# Side-chain chemistry at a nanobody interface with a Cellulomonas YCII-related protein

This site on a YCII-related domain-containing protein from Cellulomonas posed a mixed chemical problem: exposed aliphatic side chains on a helix lay among glutamates, arginines and loop backbone. A binder had to cover nonpolar surface while accommodating charges of both signs.

Target sequence: MEHVMFVIDHDEAQAEPTGELLAQHVAWLESVEGVRVFGARLRLPSDATVVRRRGDEVLVTAGPFAETTEWIGGFDVLEVPTSDDAIVIAARHPGAADGCVEVRAAWPFEA

Starting nanobody: QVQLQESGGGLVQPGGSLRLSCAASGTIDDDTLMGWYRQAPGKERELVASIYGRSGTYYAESVEGRFTISRDNVKNTLYLQMNSLKPEDTAMYYCRDDYSGSWGQGTQVTVSS

Predicted starting complex, target first:
Amino acid sequence: MEHVMFVIDHDEAQAEPTGELLAQHVAWLESVEGVRVFGARLRLPSDATVVRRRGDEVLVTAGPFAETTEWIGGFDVLEVPTSDDAIVIAARHPGAADGCVEVRAAWPFEA
Amino acid sequence: QVQLQESGGGLVQPGGSLRLSCAASGTIDDDTLMGWYRQAPGKERELVASIYGRSGTYYAESVEGRFTISRDNVKNTLYLQMNSLKPEDTAMYYCRDDYSGSWGQGTQVTVSS
């Protein structure tokens, strides 16, 4: 069953991981080999674009859809049997130590 | 799947230098997490160095100060500069794209008199 892990950032000035923190990210990736489907680091909310359509009009605005003190900095898709499995994996992610990781189960459409 | 091919290994005397190269079939850039690993006979494969972004690097304690990881985004090539080589650096060296899990086939480094 697919679950999405959102790694939540809270500091725009946060430097890229280096040293031991980078090694922890590498170790986490190794620990989820075989169950991690894909993922990506995302650009800051200030780089976001919001698109809305109202009738025939397309509205395009810069920035995030809501201003927040926390935002999605990246995500990973996990293929695991249960949400508890996804939670255990998320708890090991370095981003859980100083921030948070949000786990959402995928909700499939009917076949 | 990214294909990776190492080169630059060989036989070198203690105190010598080698530069390993890892050519990638796909784009490598500031968004890739790449690393060099090594495996000596009878030992587990170990992480030697990692590079991420413009400034994110990690080095194993045993190589810090002697090895330098770098990346050329124009040539799609990852490098490992190895200086002051010691006999204990003797191993098969592999590059890896840690996000995809892809491994190269390895290049042998042998340090002996």

All structures and outcomes here were computational predictions, not laboratory measurements. Numbering is sequential along each chain and follows no antibody scheme. Substitutions were always made in the nanobody, and each round was compared with the running best.

## CDR2, CDR3 and the target helix

Round 1 put threonine in place of Tyr52, glutamine in place of Tyr58 and tryptophan in place of Arg96, and predicted affinity decreased sharply. In CDR2, Tyr52 had lain against target Pro17, Leu22 and Arg41, while Tyr58 covered the start of the helix. In CDR3, Arg96 had formed salt bridges with target Glu30 and Glu33. The variant could not be placed reliably, perhaps because it lost aromatic packing and charge pairing together.

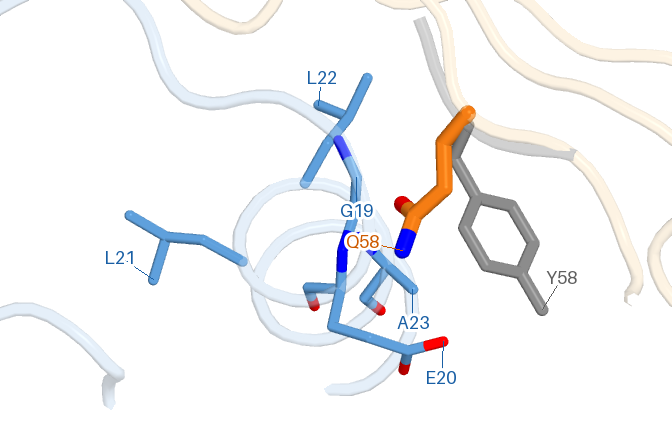
Glutamine in place of Tyr58, overlaid on the earlier pose near target Glu20, Leu22 and Ala23, with the old side chain gray, the new one orange and target residues blue. The close-ups each come from a single predicted structure, whose polar contacts are dashed; the text goes by what most predictions agree on, which may be fewer bonds.

Round 2 introduced isoleucine in place of Gly56, valine in place of Asp98 and glutamine in place of Tyr99. The variant was far less likely to bind, by the model, and had no dependable pose. Gly56 had grazed the target's Glu16–Thr18 loop, where a branched side chain may not fit, and Tyr99 had rested on target Leu29. Any relief from removing Asp98's charge beside target Glu30 was not apparent.

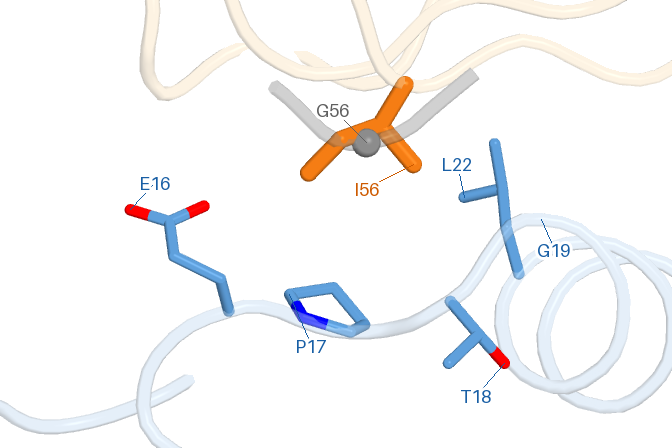
Isoleucine in place of Gly56, with target Glu16 through Gly19 and Leu22.

Round 3, with asparagine in place of Gly53, phenylalanine in place of Gly56 and asparagine in place of Tyr58, was greatly inferior by the score. Both glycines had lain close to target Glu16. No reliable complex emerged, plausibly because CDR2 became crowded while losing its ring against the helix.

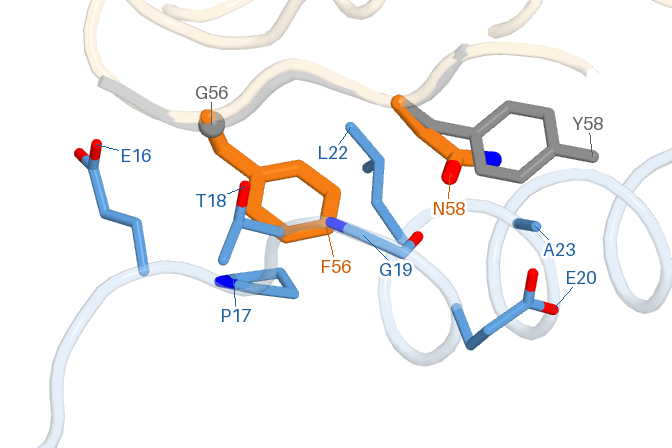
Asparagine in place of Tyr58 and phenylalanine in place of Gly56, overlaid on the earlier pose near target Glu16 through Glu20, Leu22 and Ala23.

Round 4 put isoleucine in place of Tyr52 and tyrosine in place of Gly101. Predicted affinity increased greatly, and both were carried forward. Ile52 kept the packing against target Pro17, Leu22 and Arg41 without tyrosine's hydrogen bond. Where glycine had only brushed target Glu33, Tyr101 covered Leu29 and Glu33 and hydrogen-bonded to the Leu29 backbone. Binder Asp30 gained a backbone hydrogen bond to target Arg41, while framework Tyr37 lost its bond to target Glu30. The added CDR3 surface was a plausible cause, although neither substitution was tested alone.

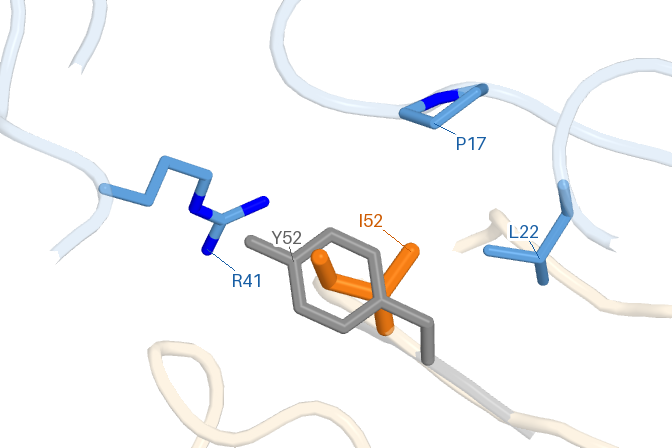
Isoleucine in place of Tyr52, with target Pro17, Leu22 and Arg41.

In round 5, phenylalanine in place of Ile52 with glycine in place of Tyr101 was expected to hurt. Phe52 reached the same partners as isoleucine, but Gly101 gave up the hold on target Leu29 and most contact with Glu33. Binder Ser55 also lost its hydrogen bonds to target Glu16, so either loop could have contributed.

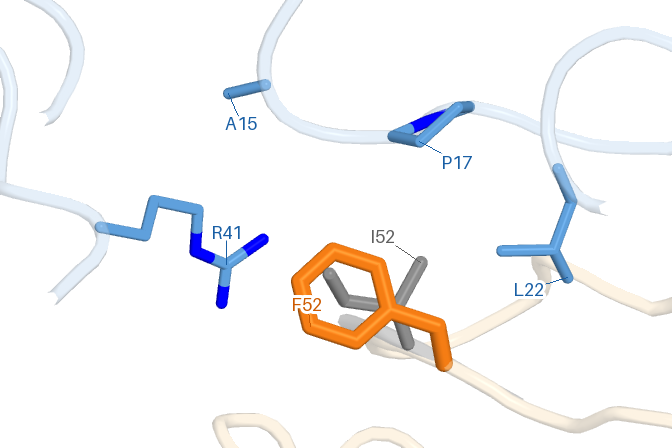
Phenylalanine in place of Ile52, with target Ala15, Pro17, Leu22 and Arg41.

Round 6 combined valine in place of Leu33, aspartate in place of Gly56 and arginine in place of Tyr99, and predicted affinity decreased steeply. Leu33 of CDR1 had contacted target Val26. The new pose was uncertain, but in the old one Asp56 would approach target Glu16 and Arg99 would approach target Arg36, suggesting repulsion at both sites.

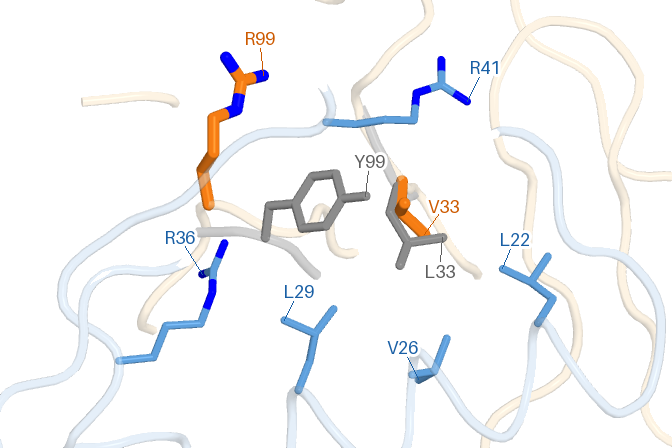
Valine in place of Leu33 and arginine in place of Tyr99, overlaid on the earlier pose near target Val26, Leu29 and Arg36.

## The Glu16 loop and neighboring contacts

Round 7 put alanine in place of Ile51, glutamate in place of Arg54 and tryptophan in place of Tyr58. Predicted affinity was essentially unchanged, and the running best was retained. Trp58 added packing and a hydrogen bond at target Glu20, while position 51 stayed marginal. Position 54 bonded to target Glu16 through its backbone, which may explain why charge reversal was tolerated.

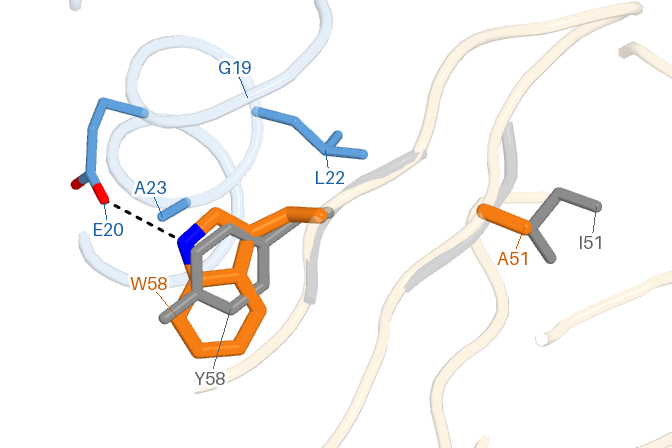
Tryptophan in place of Tyr58 and alanine in place of Ile51, with target Gly19, Glu20, Leu22 and Ala23.

Round 8 introduced tyrosine in place of Ile51, threonine in place of Ser55 and aspartate in place of Thr57, making binding much less likely, by the model. Ser55 had hydrogen-bonded to target Glu16, and the Thr57 backbone to target Thr18 and Gly19. No trustworthy pose remained, possibly because the substitutions distorted this closely paired stretch of CDR2.

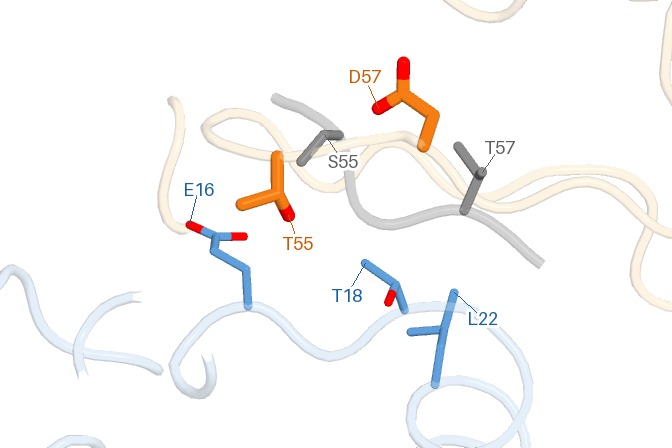
Threonine in place of Ser55 and aspartate in place of Thr57, with target Glu16, Thr18 and Leu22.

Round 9 used glutamate in place of Asp30 and tyrosine in place of both Thr57 and Arg96, and was far inferior by the score. The nanobody adopted a different pose, with Tyr57 at target Arg92, Tyr96 on target Pro81 and Glu30 lacking a steady partner. These contacts apparently did not compensate for the former backbone bonds and salt bridges.

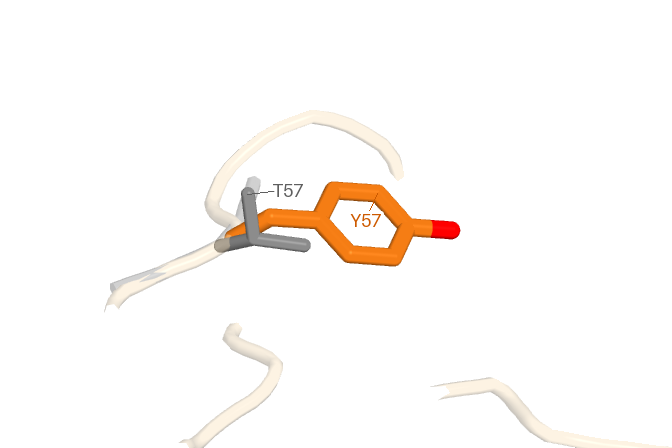
Tyrosine in place of Thr57, with the old binder overlaid on the new pose and no target residue near enough to draw.

Round 10 put valine in place of Ile52, histidine in place of Arg96 and threonine in place of Tyr101. Predicted affinity decreased greatly, and the binding geometry was unresolved. All three side chains became shorter, and a mostly neutral histidine would probably replace arginine poorly between target Glu30 and Glu33.

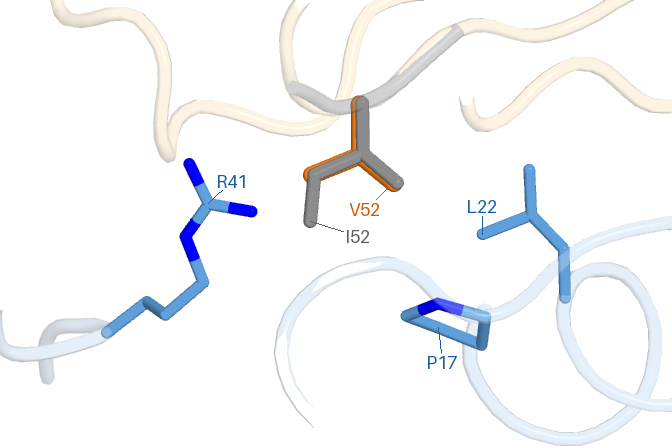
Valine in place of Ile52, overlaid on the earlier pose near target Pro17, Leu22 and Arg41.

## The target arginines and the three CDRs

Round 11 introduced leucine in place of Asp31, glutamate in place of Arg54 and asparagine in place of Tyr99. The variant was more likely to bind, by the model, and became the running best. Position 31 exchanged a salt bridge with target Arg41 for packing against Arg43. Asn99 left target Leu29 but kept the backbone bond to Arg36, adding hydrogen bonds to Arg36 and the Gly39 backbone. A small amide may suit this polar edge, though its contribution was not isolated.

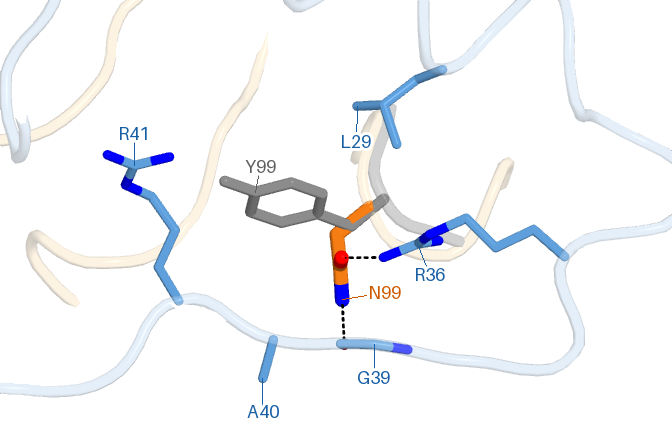
Asparagine in place of Tyr99, with target Leu29, Arg36 and Gly39 through Arg41.

In round 12, glycine in place of Leu33, isoleucine in place of Gly56 and leucine in place of Thr57 were together expected to hurt severely. Leu33 had covered target Leu22 and Val26, which glycine could not do. That loss, with added bulk beside target Thr18, may explain why no convincing pose formed.

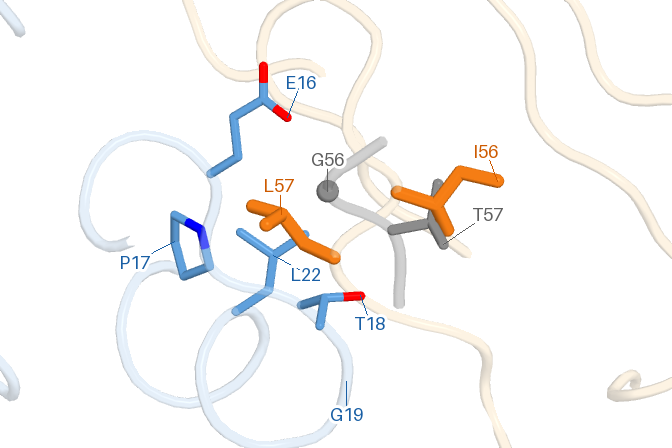
Leucine in place of Thr57 and isoleucine in place of Gly56, overlaid on the earlier pose near target Glu16 through Gly19 and Leu22.

Round 13 combined glutamate in place of Ser55, tyrosine in place of Gly56 and proline in place of Asp98, and was much inferior by the score. Tyr56 settled against target Glu16 and Thr18, and Pro98 against target Val26. However, binder positions 54 and 55 lost their hydrogen bonds to Glu16, suggesting that extra packing could not replace the polar fit.

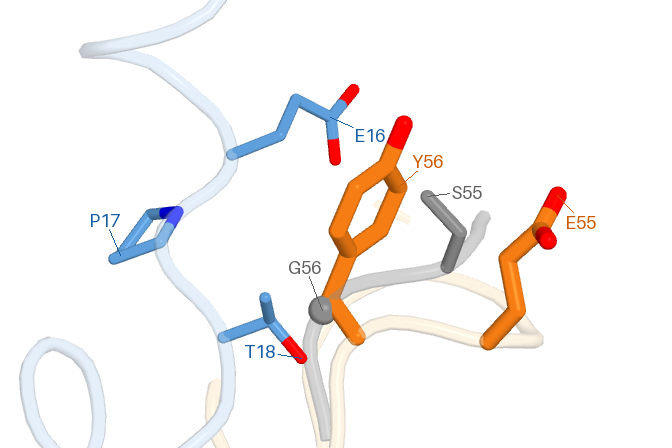
Tyrosine in place of Gly56 and glutamate in place of Ser55, with target Glu16, Pro17 and Thr18.

Round 14 put arginine in place of both Leu31 and Tyr101, and predicted affinity decreased sharply. Arg31 lay against target Arg41 and Arg43, close to the latter's positive charge. Arg101 traded the helix contacts for a bond to the target Val37 backbone. Binder Arg96 also lost its salt bridge with target Glu30, so the disruption seemed to spread.

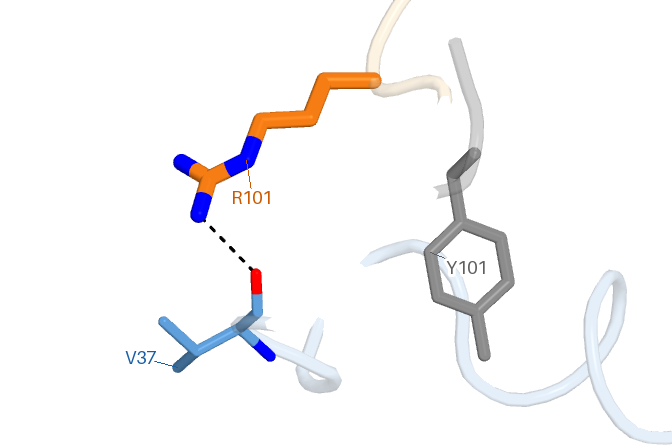
Arginine in place of Tyr101 near target Val37, with the old binder overlaid on the new pose.

## The surface around Leu22 and Val26

With isoleucine in place of Leu31, aspartate in place of Ser50 and glutamate in place of Tyr58, the round 15 variant was far less likely to bind, by the model. Ser50 and Tyr58 had both contacted target Leu22. No reliable pose was found, consistent with the cost of burying carboxylates against nonpolar surface.

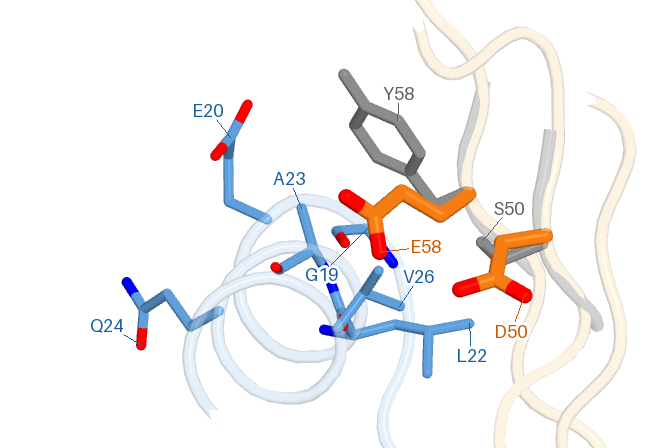
Glutamate in place of Tyr58 and aspartate in place of Ser50, overlaid on the earlier pose near target Glu20, Leu22, Ala23 and Val26.

Round 16 put serine in place of Asp30, leucine in place of Ile52 and tryptophan in place of Asn99, and predicted affinity decreased. Position 30 exchanged a salt bridge with target Arg43 for a backbone bond to Arg41, while Leu52 kept isoleucine's partners. Trp99 reached target Leu29 but lacked asparagine's side-chain bonds to Arg36 and Gly39, one possible source of the decline.

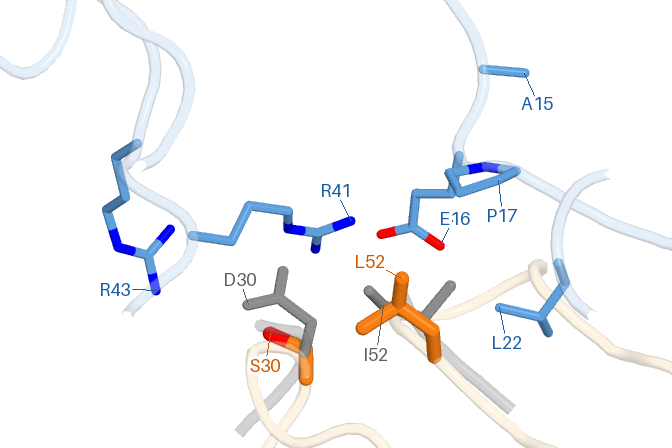
Leucine in place of Ile52 and serine in place of Asp30, with target Pro17, Leu22, Arg41 and Arg43.

Round 17, with aspartate in place of Leu31, tyrosine in place of Ile52 and aspartate in place of Ser55, was inferior by the score. The two reversions restored the original salt bridge and hydrogen bond to target Arg41. Asp55, however, lost serine's bonds to target Glu16, perhaps through repulsion between the acids.

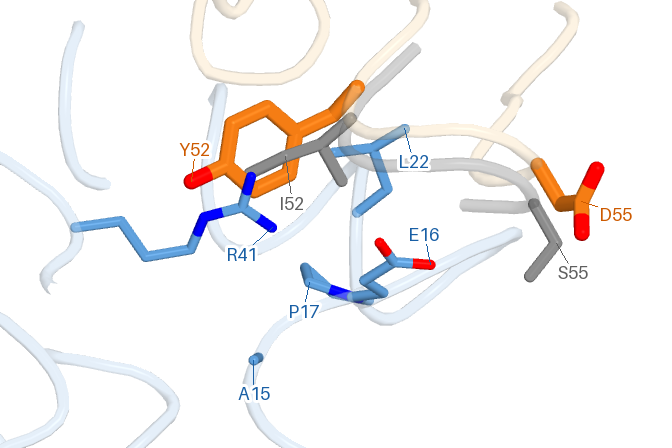
Tyrosine in place of Ile52 and aspartate in place of Ser55, with target Glu16, Pro17, Leu22 and Arg41.

Round 18 introduced glycine in place of Asp30, tryptophan in place of Tyr58 and leucine in place of Asp98. Predicted affinity increased, and all three were kept. Gly30 gave up the salt bridge with target Arg43, and Trp58 covered the same residues as tyrosine. Leu98 removed a negative charge beside target Glu30 and packed against Val26, while binder Tyr37 regained its bond to Glu30. This relief was a plausible but unisolated cause: valine and proline at position 98 had appeared in much poorer variants, although both of those also replaced Gly56.

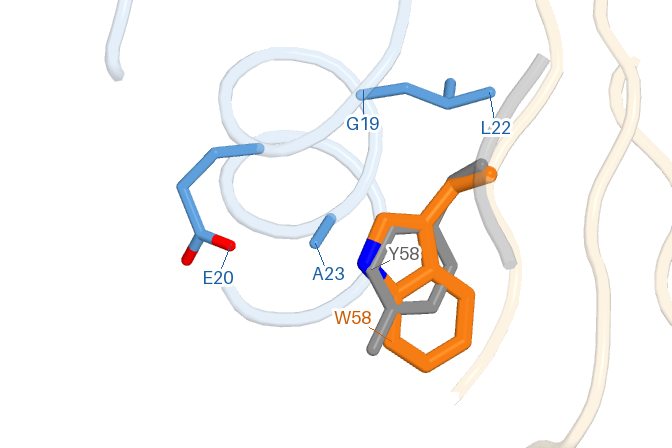
Tryptophan in place of Tyr58, with target Gly19, Glu20, Leu22 and Ala23.

## The whole interface

The round 18 design was the best overall, with far higher predicted affinity than the start. It carried Gly30, Leu31, Ile52, Glu54, Trp58, Leu98, Asn99 and Tyr101, accumulated in rounds 4, 11 and 18.

Final nanobody: QVQLQESGGGLVQPGGSLRLSCAASGTIDGLTLMGWYRQAPGKERELVASIIGESGTWYAESVEGRFTISRDNVKNTLYLQMNSLKPEDTAMYYCRDLNSYSWGQGTQVTVSS

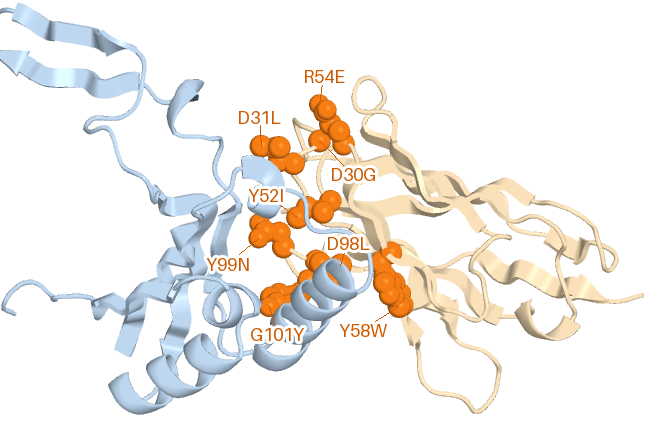
The final complex, with the target pale blue, the binder pale orange and side chains that differ from the start as orange spheres.

Because substitutions came in groups, preferences at single positions remained inferences. The predictions favored nonpolar cover of the target helix: isoleucine at binder position 52 and an aromatic at 58 around target Leu22, leucines at 33 and 98 on target Val26, and tyrosine at 101 over target Leu29 and Glu33. Around this core they favored Arg96 paired with target Glu30 and Glu33, Asn99 bonded to target Arg36 and Gly39, and a neutral Leu31 against target Arg41. They also favored an intact Ser55–Gly56–Thr57 segment along the target's Glu16 loop. Changes to avoid, by the same predictions, were any side chain at position 56, loss of Arg96, shortening of Leu33, acids facing target Leu22 and added positive charge beside the target's arginines.